# Tuning an antibody against a TonB C-terminal domain

One arginine, on a strand of the target, met the antibody in three ways at once: through charge, packing and backbone hydrogen bonds. It belonged to a TonB C-terminal domain-containing protein from *Bdellovibrio bacteriovorus*, and the binder was an antibody Fv. Every structure here was predicted, and every verdict on binding was computed from those structures, not measured.

The target sequence: MDATEKATNRTLDQNQGAFKSCIQDAVKRSPGLDGRATLVWIQNEDGFVKNPRIREMNFKDPAFEDCIISKIKAMKFPPSAEDSRTKVSLELIVK

The starting design: VH: EVQLQQSGAELVKPGASVKLSCTASGFTLTGHYVHWVKQRPEQGLEWIGRIYPSDGDAKYDPKFQGKATITADTSSNSAYLQLSSLTSEDTAVYYCSREDDSLAIAYWGQGTLVTVSA VL: DIQMTQSPSSLSASLGGKVTITCKASQDINYFLAWYQHKPGKGPRLLIHYASTLQPGIPSRFSGSGSGRDYSFSISNLEPEDIATYYCLQEQKPETFGGGTKLEIK

Predicted starting complex, target first:
Amino acid sequence: MDATEKATNRTLDQNQGAFKSCIQDAVKRSPGLDGRATLVWIQNEDGFVKNPRIREMNFKDPAFEDCIISKIKAMKFPPSAEDSRTKVSLELIVK
Amino acid sequence: EVQLQQSGAELVKPGASVKLSCTASGFTLTGHYVHWVKQRPEQGLEWIGRIYPSDGDAKYDPKFQGKATITADTSSNSAYLQLSSLTSEDTAVYYCSREDDSLAIAYWGQGTLVTVSA
Amino acid sequence: DIQMTQSPSSLSASLGGKVTITCKASQDINYFLAWYQHKPGKGPRLLIHYASTLQPGIPSRFSGSGSGRDYSFSISNLEPEDIATYYCLQEQKPETFGGGTKLEIK
């Protein structure tokens, strides 16, 4: 894992609360949901998020998609030597 | 139907510059990366670079720094590849391509042949 | 800059057979790898994205697998239309193609 990946993971860990509200709202809309989603983006040299997409999602919830995309767009990562494509896997907890 | 239409073949002299175009129909370029790829006769594929048309941010393979300039014009729904200081090594087919909604580089133009000849 | 080492550079195989092509990246690319088919006079055709995801309309006899630095691509039940050159492309960093594998069918 290179330095860029390590710094990205630290930033994601520090900001996991941002995704939590999206997840909580989705679980309220679909009680009993056992959901998974994979979010992918390009992180440019300056640490800004470009072109975020939900790549895989085993449930349908457009509001969840919009919420997650909005949260990742607002994140800023440490600068790096080059652009990098990054992913995070999100699990929605079923009661 | 999504389509990328590339400009016609070019016959150019060494030392000149050329600007190739790639025009999208059936979708807008805004919101998707557009890529340029070089294929020399009997050679493999080489990635030249990409652009995010919404903000004009372009990235290049180091081998094409200073050789290639990628731009986009969202009002004409087009992307461009400019090649400068042409040599025989620049004789190739040049493809433009666009990412789909799953981030796959799935849509390809028909290619433009550039021939550099004294 | 990520280097991609694709093997073999050429293959010859029989109709109905199976072939496997490999790509090794110079660093971990975390599944950001695609496989392309390229025939003369046509643009490249995307077969597999994200290491193992088959593109719509691509037959299931094409498959991909791998992780980290090591990725494989296979074609089973070879057909005459599979005569082509095949490329991997890493997409985690600014993109790099493998050197290609020319497939011939006897």
């Amino acid at each position: 894992m290179d330095a860029t990946e390590k710094a990205t993971n630290r930033t994601l860990d520090q900001n996991q609360g941002a995704f939590k509200s999206c997840i909580q709202d989705a679980v309220k809309r679909s009680p009993g949901l056992d959901g998974r989603a994979t979010l992918v983006w390009i992180q440019n040299e300056d640490g800004f998020v470009k072109n975020p997409r939900i790549r895989e999602m085993n449930f349908k919830d457009p509001a969840f998609e919009d919420c997650i995309i909005s949260k990742i767009k607002a994140m800023k990562f440490p600068p790096s030597a080059e652009d990098s494509r990054t992913k995070v896997s999100l699990e929605l907890i079923v009661k | 139907e999504v389509q990328l239409q590339q400009s016609g073949a070019e016959l150019v002299k060494p030392g000149a510059s050329v600007k190739l175009s790639c025009t999208a129909s059936g979708f807008t370029l805004t919101g998707h990366y557009v890529h340029w790829v070089k294929q020399r006769p009997e050679q493999g594929l080489e990635w030249i670079g990409r652009i995010y048309p919404s903000d004009g941010d372009a990235k290049y393979d180091p081998k094409f720094q200073g050789k290639a300039t990628i731009t986009a014009d969202t009002s004409s729904n087009s992307a461009y590849l400019q090649l400068s200081s042409l040599t025989s090594e620049d004789t190739a087919v040049y493809y433009c391509s666009r990412e789909d909604d799953s981030l796959a580089i799935a849509y390809w133009g028909q290619g433009t042949l550039v021939t550099v000849s004294a | 800059d990520i280097q991609m080492t694709q093997s073999p550079s050429s293959l010859s195989a029989s109709l109905g057979g199976k072939v496997t092509i490999t790509c090794k990246a110079s660093q971990d690319i975390n599944y950001f790898l695609a496989w392309y088919q390229h025939k003369p006079g046509k643009g490249p055709r995307l077969l597999i994205h994200y290491a193992s995801t088959l593109q719509p309309g691509i037959p299931s006899r094409f498959s991909g697998s791998g992780s980290g630095r090591d990725y494989s691509f296979s074609i089973s039940n070879l057909e005459p239309e599979d005569i082509a050159t095949y490329y991997c492309l890493q997409e985690q960093k600014p993109e790099t193609f493998g050197g290609g594998t020319k497939l011939e069918i006897k």

Numbering runs sequentially along each chain, without an antibody scheme, and our arginine was target Arg85. The light chain covered its strand, while the heavy chain faced target Ile42, Lys50, Asn51 and Arg53. Each variant was made from the best design so far, the working design, and compared with it.

## Light-chain N30Y/Q92K

Scoring of light-chain N30Y/Q92K placed its predicted binding above the starting design's. In CDR-L1, Asn30 had only grazed target Lys87, whereas Tyr30 rested against target Glu5, on a helix. In CDR-L3, Lys92 kept the glutamine's backbone pairing with target Arg85, adding a salt bridge to Glu5 and hydrogen bonds to Ser84 and the Arg85 backbone.

Heavy-chain Glu99 and light-chain Lys93 lost hydrogen bonds, but engaging the helix plausibly outweighed that. Neither substitution could take sole credit, and both went forward.

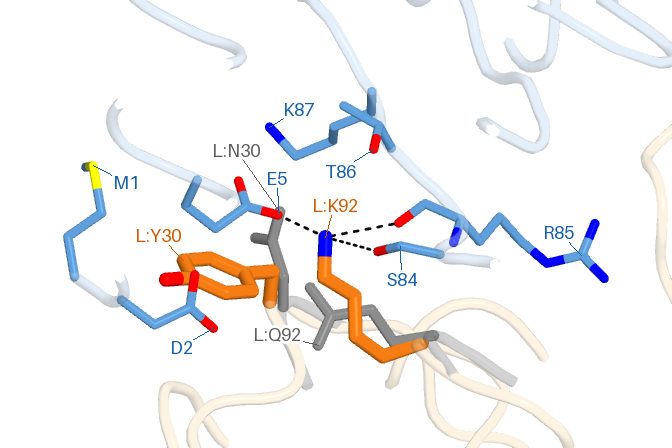
Light-chain N30Y/Q92K, with old side chains gray, new ones orange and target residues blue, including Glu5, Ser84, Arg85 and Lys87. Throughout, dashed lines are the polar contacts of just the one model drawn; the description keeps to bonds found in a majority of the models.

## Light-chain F32L

Honestly, the light-chain F32L mutant looked like a big step backward in the prediction. Phe32, in CDR-L1, had lain across target Val40, Arg85 and Thr86, but leucine merely brushed Ser84. The antibody shifted, pulling heavy-chain Tyr33 off target Ile42 and Asn51. Perhaps this pose needed the broad ring as a seat. Phenylalanine stayed.

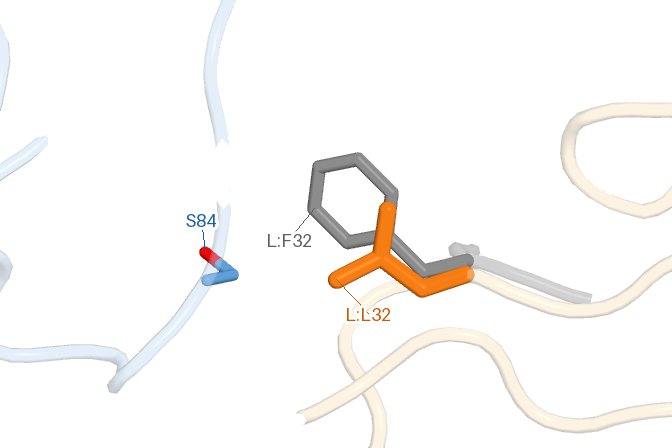
Light-chain F32L near target Ser84, with the old binder laid onto the new pose.

## Heavy-chain Y33F

The heavy-chain Y33F variant's predicted binding paralleled that of the working design. This CDR-H1 ring still leaned on target Ile42 and Asn51, and now touched Lys50 too. We can infer that the hydroxyl contributed little. With nothing gained, tyrosine remained.

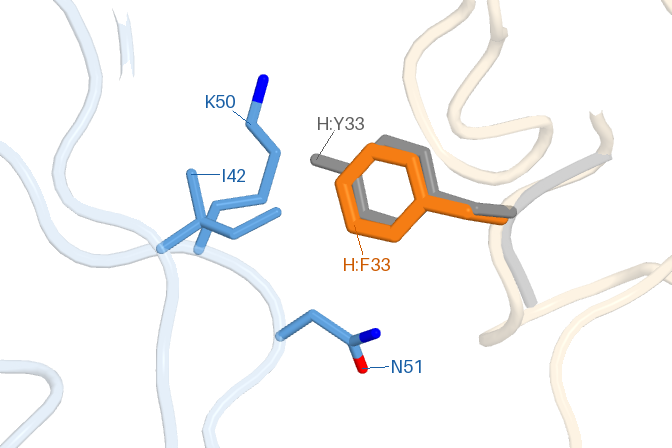
Heavy-chain Y33F beside target Ile42, Lys50 and Asn51.

## Heavy-chain L103F/light-chain K92R

Computationally, the binder carrying heavy-chain L103F/light-chain K92R bound less favorably than the working design. In CDR-H3, Phe103 extended the leucine's contacts with target Val40 and Arg53 to Trp41, Ile42, Asn51 and Lys87. Light-chain Arg92 traded target Glu5 for Asp2, and its backbone pairing slid from Arg85 to Lys87.

Notice that wider contact brought no net reward. The altered strand pairing may have been costly, but neither substitution was tested alone, and both were dropped.

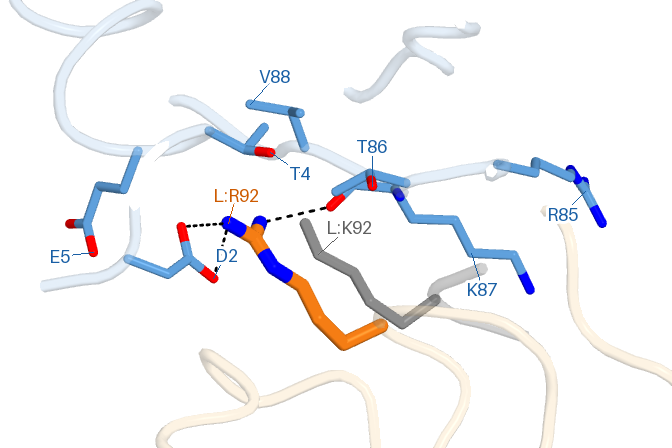
Light-chain K92R among target residues including Asp2, Glu5, Arg85 and Lys87.

## Heavy-chain Y33K

With heavy-chain Y33K, the binder was predicted to grip the target far worse. No reliable pose emerged, so we had no new contacts to read. Presumably a flexible, charged side chain was a poor replacement for the ring against target Ile42 and Asn51. The working design stood.

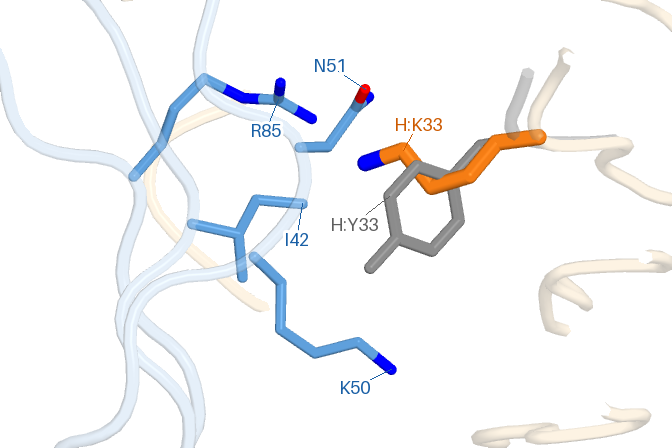
Heavy-chain Y33K laid onto the earlier design's pose, with target Ile42, Lys50, Asn51 and Arg85.

## Light-chain Y30L/Y50L

The predicted consequence of light-chain Y30L/Y50L was weakened binding. Leu30 hardly reached target Glu5, where tyrosine had packed. In CDR-L2, Leu50 held on to target Arg55 but let go of Lys87. Light-chain Lys93 regained a salt bridge to target Asp2, apparently too little compensation. Lost packing at either position could have been responsible, and the pair was discarded.

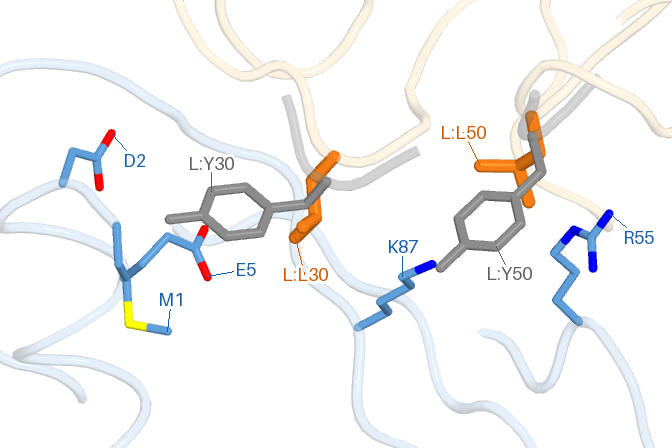
Light-chain Y30L/Y50L with target residues including Glu5, Arg55 and Lys87.

## Light-chain Y50A

Scoring of light-chain Y50A put it above the working design in predicted binding. Tyr50 had pressed against target Arg55 and Lys87; alanine scarcely met Arg55, and light-chain Thr53 lost its hydrogen bond to that arginine. These losses did not explain the gain. Still, the ring was evidently dispensable, which cast some suspicion on Y30L in the previous pair. Ala50 was carried forward.

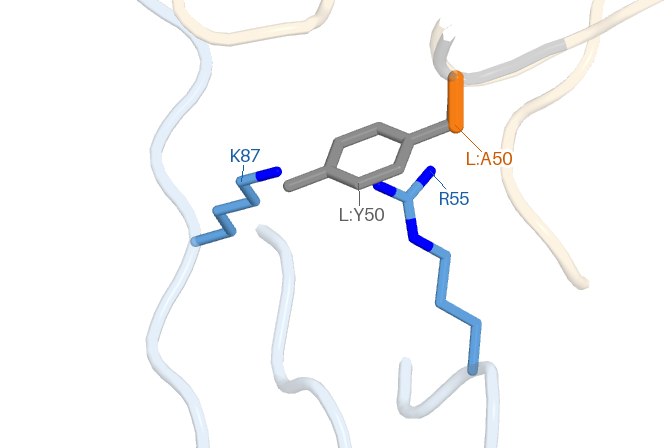
Light-chain Y50A beside target Arg55 and Lys87.

## Heavy-chain Y52A/D101T

Frankly, the modelled heavy-chain Y52A/D101T mutant looked like a large setback. Tyr52 in CDR-H2 had covered target Lys50 and Asn51, while Asp101 in CDR-H3 had skimmed target Arg53. Neither replacement held a steady contact. The pose moved, and heavy-chain Asp55 lost its salt bridge to target Lys50. Removing the ring, the charge or both may have unseated the heavy chain. Neither substitution was kept.

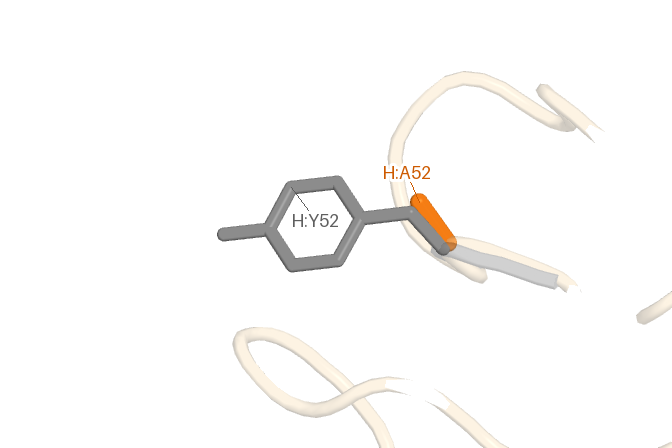
Heavy-chain Y52A, with the old binder laid onto the new pose and no target residue close enough to draw.

## Light-chain Y31E

The light-chain Y31E variant outperformed the working design in computed binding. Tyr31, in CDR-L1, had made only glancing contact with target Lys87. Glutamate formed a salt bridge with it, and neighboring light-chain Tyr30 gained a backbone hydrogen bond to the same lysine. Giving that positive charge a partner was the likely benefit, and Glu31 joined the working design.

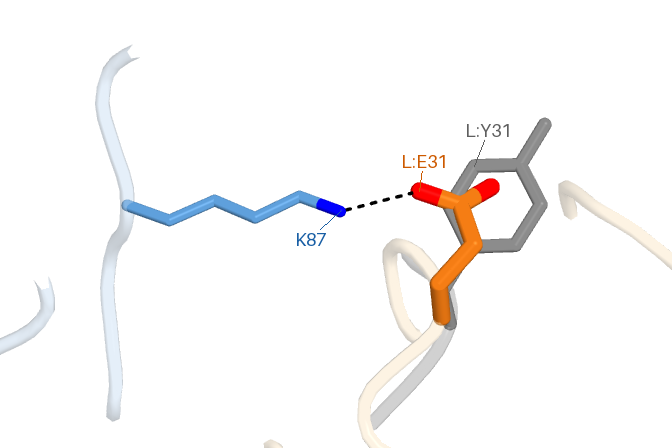
Light-chain Y31E beside target Lys87.

## Heavy-chain G31V/light-chain E31D

Computationally, the binder carrying heavy-chain G31V/light-chain E31D bound comparably to the working design. In CDR-H1, valine preserved glycine's backbone hydrogen bond to target Arg53. On the light chain, the shorter acid still reached target Lys87. Both interactions survived, which probably explained the tie, and the working design was unchanged.

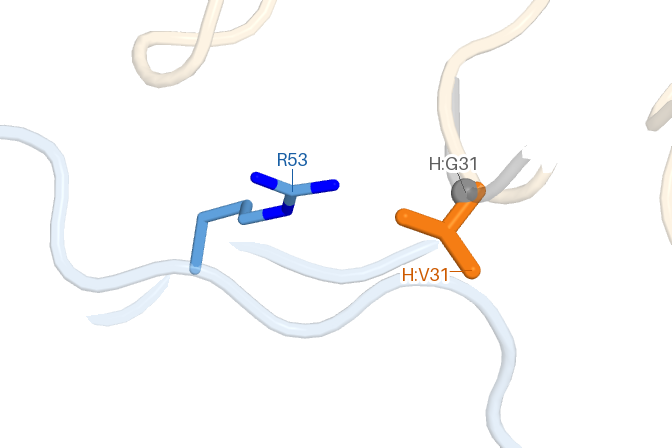
Heavy-chain G31V beside target Arg53.

## Heavy-chain Y33R

With heavy-chain Y33R, the binder's modelled grip was worse. Arginine gave up the packing against target Ile42 and Asn51 for salt bridges with Glu45 and Asp46, and came close to the like-charged Arg85. The pose shifted, breaking the bridge from heavy-chain Arg50 to target Asp83. As with lysine, a positive charge seemed no substitute for a ring, so tyrosine stayed.

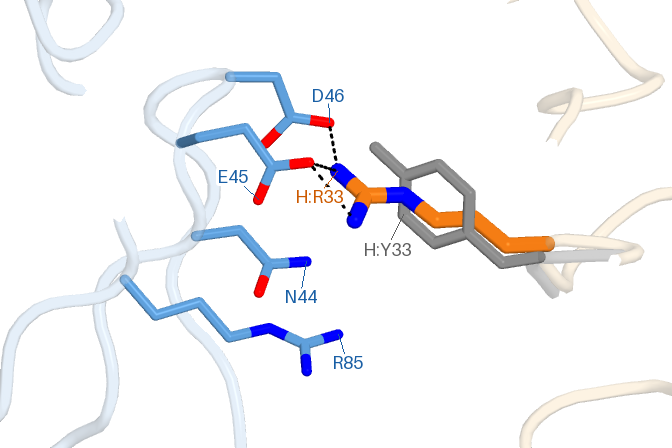
Heavy-chain Y33R with target Asn44, Glu45, Asp46 and Arg85, the old binder laid onto the new pose.

## Heavy-chain Y52F

The computed consequence of heavy-chain Y52F was preserved binding. Phenylalanine maintained the tyrosine's contact with target Asn51 and also reached Lys50. Here too, the hydroxyl appeared optional as long as the ring remained. The substitution was not adopted.

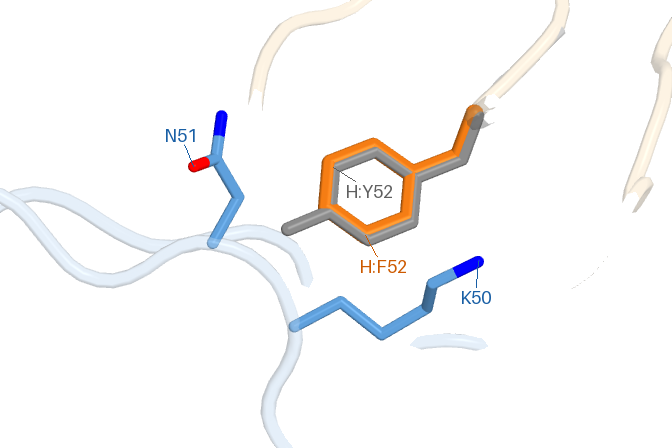
Heavy-chain Y52F beside target Lys50 and Asn51.

## Light-chain K92Y

Scoring of light-chain K92Y placed its expected binding below the working design's. Tyrosine retained the backbone pairing with target Arg85, lay against Ser84 and hydrogen-bonded to Asp2. Gone, however, were lysine's salt bridge to target Glu5 and its additional hydrogen bonds to Ser84 and Arg85. This single substitution suggested that those polar contacts mattered, and lysine was retained.

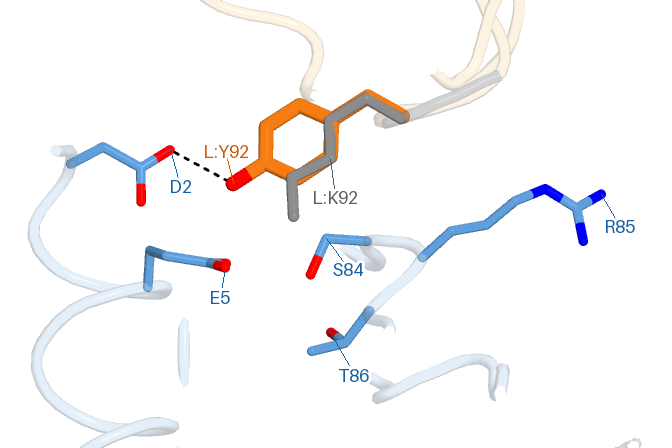
Light-chain K92Y with target Asp2, Glu5, Ser84, Arg85 and Thr86.

## Light-chain F32L, revisited

Honestly, light-chain F32L, now alongside Ala50 and Glu31, again looked like a major step backward in the model. Phenylalanine had spanned target Val40, Arg85, Thr86 and Lys87, whereas leucine found no stable contact, and the antibody moved much as before. The intervening gains apparently could not hold the pose without the ring. Leucine was set aside.

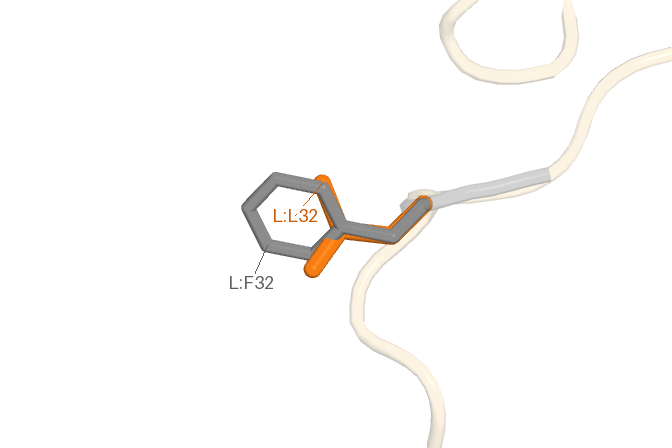
Light-chain F32L, with the old binder laid onto the new pose and no target residue near enough to draw.

## Light-chain F32K

The light-chain F32K variant's predicted binding roughly matched the working design's. Lysine abandoned the ring's packing and formed salt bridges with target Asp2 and Glu5. The pose shifted here too, bringing heavy-chain Tyr33 onto target Arg85 and heavy-chain Arg50 to target Glu45.

So why did lysine fare better than leucine? Plausibly its charge gave the shifted antibody an anchor that leucine could not offer. It was only a tie, and phenylalanine stayed.

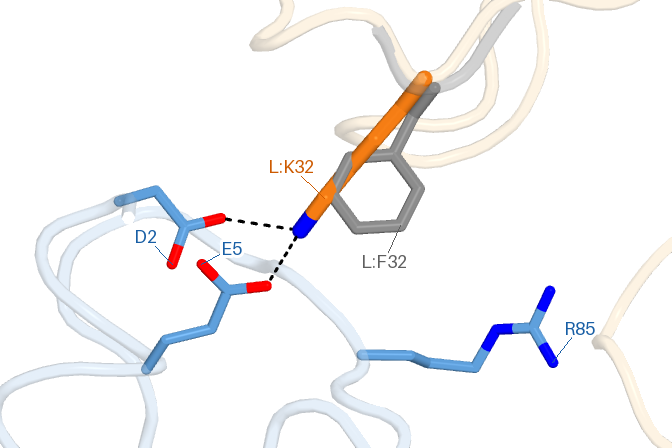
Light-chain F32K with target Asp2, Glu5 and Arg85, the old binder laid onto the new pose.

## Heavy-chain E99Y

Computationally, the binder carrying heavy-chain E99Y compared unfavorably with the working design. Glu99, in CDR-H3, had formed a salt bridge with target Arg85. Tyrosine offered a hydrogen bond instead and leaned on target Ile42, while the pose moved and heavy-chain Leu103 left target Arg53. That central arginine seemed to prefer a compact, charged partner, so glutamate remained.

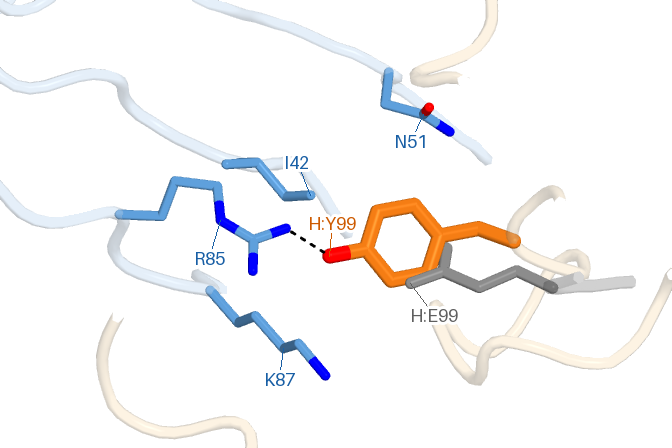
Heavy-chain E99Y with target Ile42, Asn51, Arg85 and Lys87.

## Heavy-chain E99T/light-chain E31I

With heavy-chain E99T/light-chain E31I, the predicted grip was far worse. Heavy-chain Thr99 lost the salt bridge to target Arg85 and made no lasting contact. Light-chain Ile31 lost the bridge to target Lys87 and only grazed Arg55. Elsewhere, bridges to target Asp83 and Lys50 also disappeared, despite some new packing. Stripping acids from this basic surface probably did the damage, though we could not divide the blame. Both substitutions were rejected.

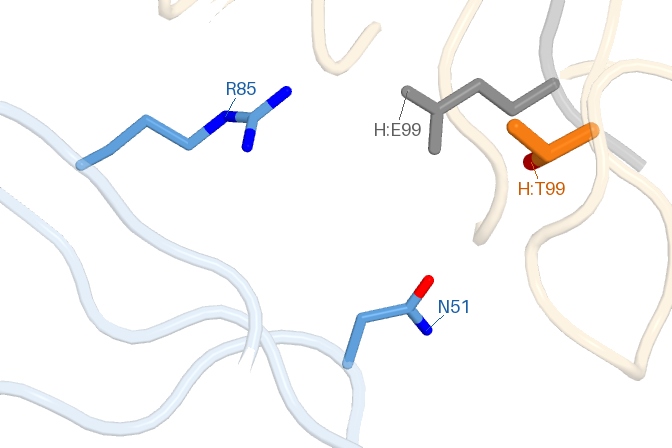
Heavy-chain E99T beside target Asn51 and Arg85.

## The resulting design

The best design overall carried light-chain N30Y/Y31E/Y50A/Q92K with an unchanged heavy chain. Its predicted binding was far better than the starting design's, and its interface was modelled with confidence.

Its sequence: VH: EVQLQQSGAELVKPGASVKLSCTASGFTLTGHYVHWVKQRPEQGLEWIGRIYPSDGDAKYDPKFQGKATITADTSSNSAYLQLSSLTSEDTAVYYCSREDDSLAIAYWGQGTLVTVSA VL: DIQMTQSPSSLSASLGGKVTITCKASQDIYEFLAWYQHKPGKGPRLLIHAASTLQPGIPSRFSGSGSGRDYSFSISNLEPEDIATYYCLQEKKPETFGGGTKLEIK

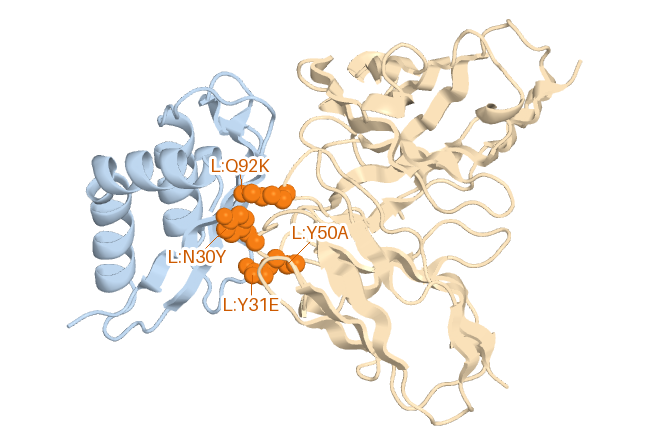
The whole final complex, with the target pale blue, the binder pale orange and side chains that differ from the start as orange spheres.

## What this target wants from a binder

First, the predictions favored acids facing the target's basic residues. Heavy-chain Glu99 and light-chain Glu95 met target Arg85, and either glutamate or aspartate at light-chain 31 met target Lys87. Heavy-chain Asp55 and Asp57 paired with target Lys50, and heavy-chain Asp101 with target Arg53, although those bridges were never tested individually.

Second, they favored lysine at light-chain 92, reaching target Glu5 while its backbone paired with Arg85.

Third, they favored rings in particular places: light-chain Phe32 over target Val40 and the Arg85 strand, tyrosine or phenylalanine at heavy-chain 33 and 52 around target Asn51, and, less certainly, light-chain Tyr30 against target Glu5. At light-chain 50, they preferred a small alanine.

They argued against a positive charge at heavy-chain 33, leucine at light-chain 32, tyrosine at light-chain 92 and removing the acid at heavy-chain 99. They also gave reason to distrust new contacts that came with a shifted pose, since such variants at best drew level in predicted binding.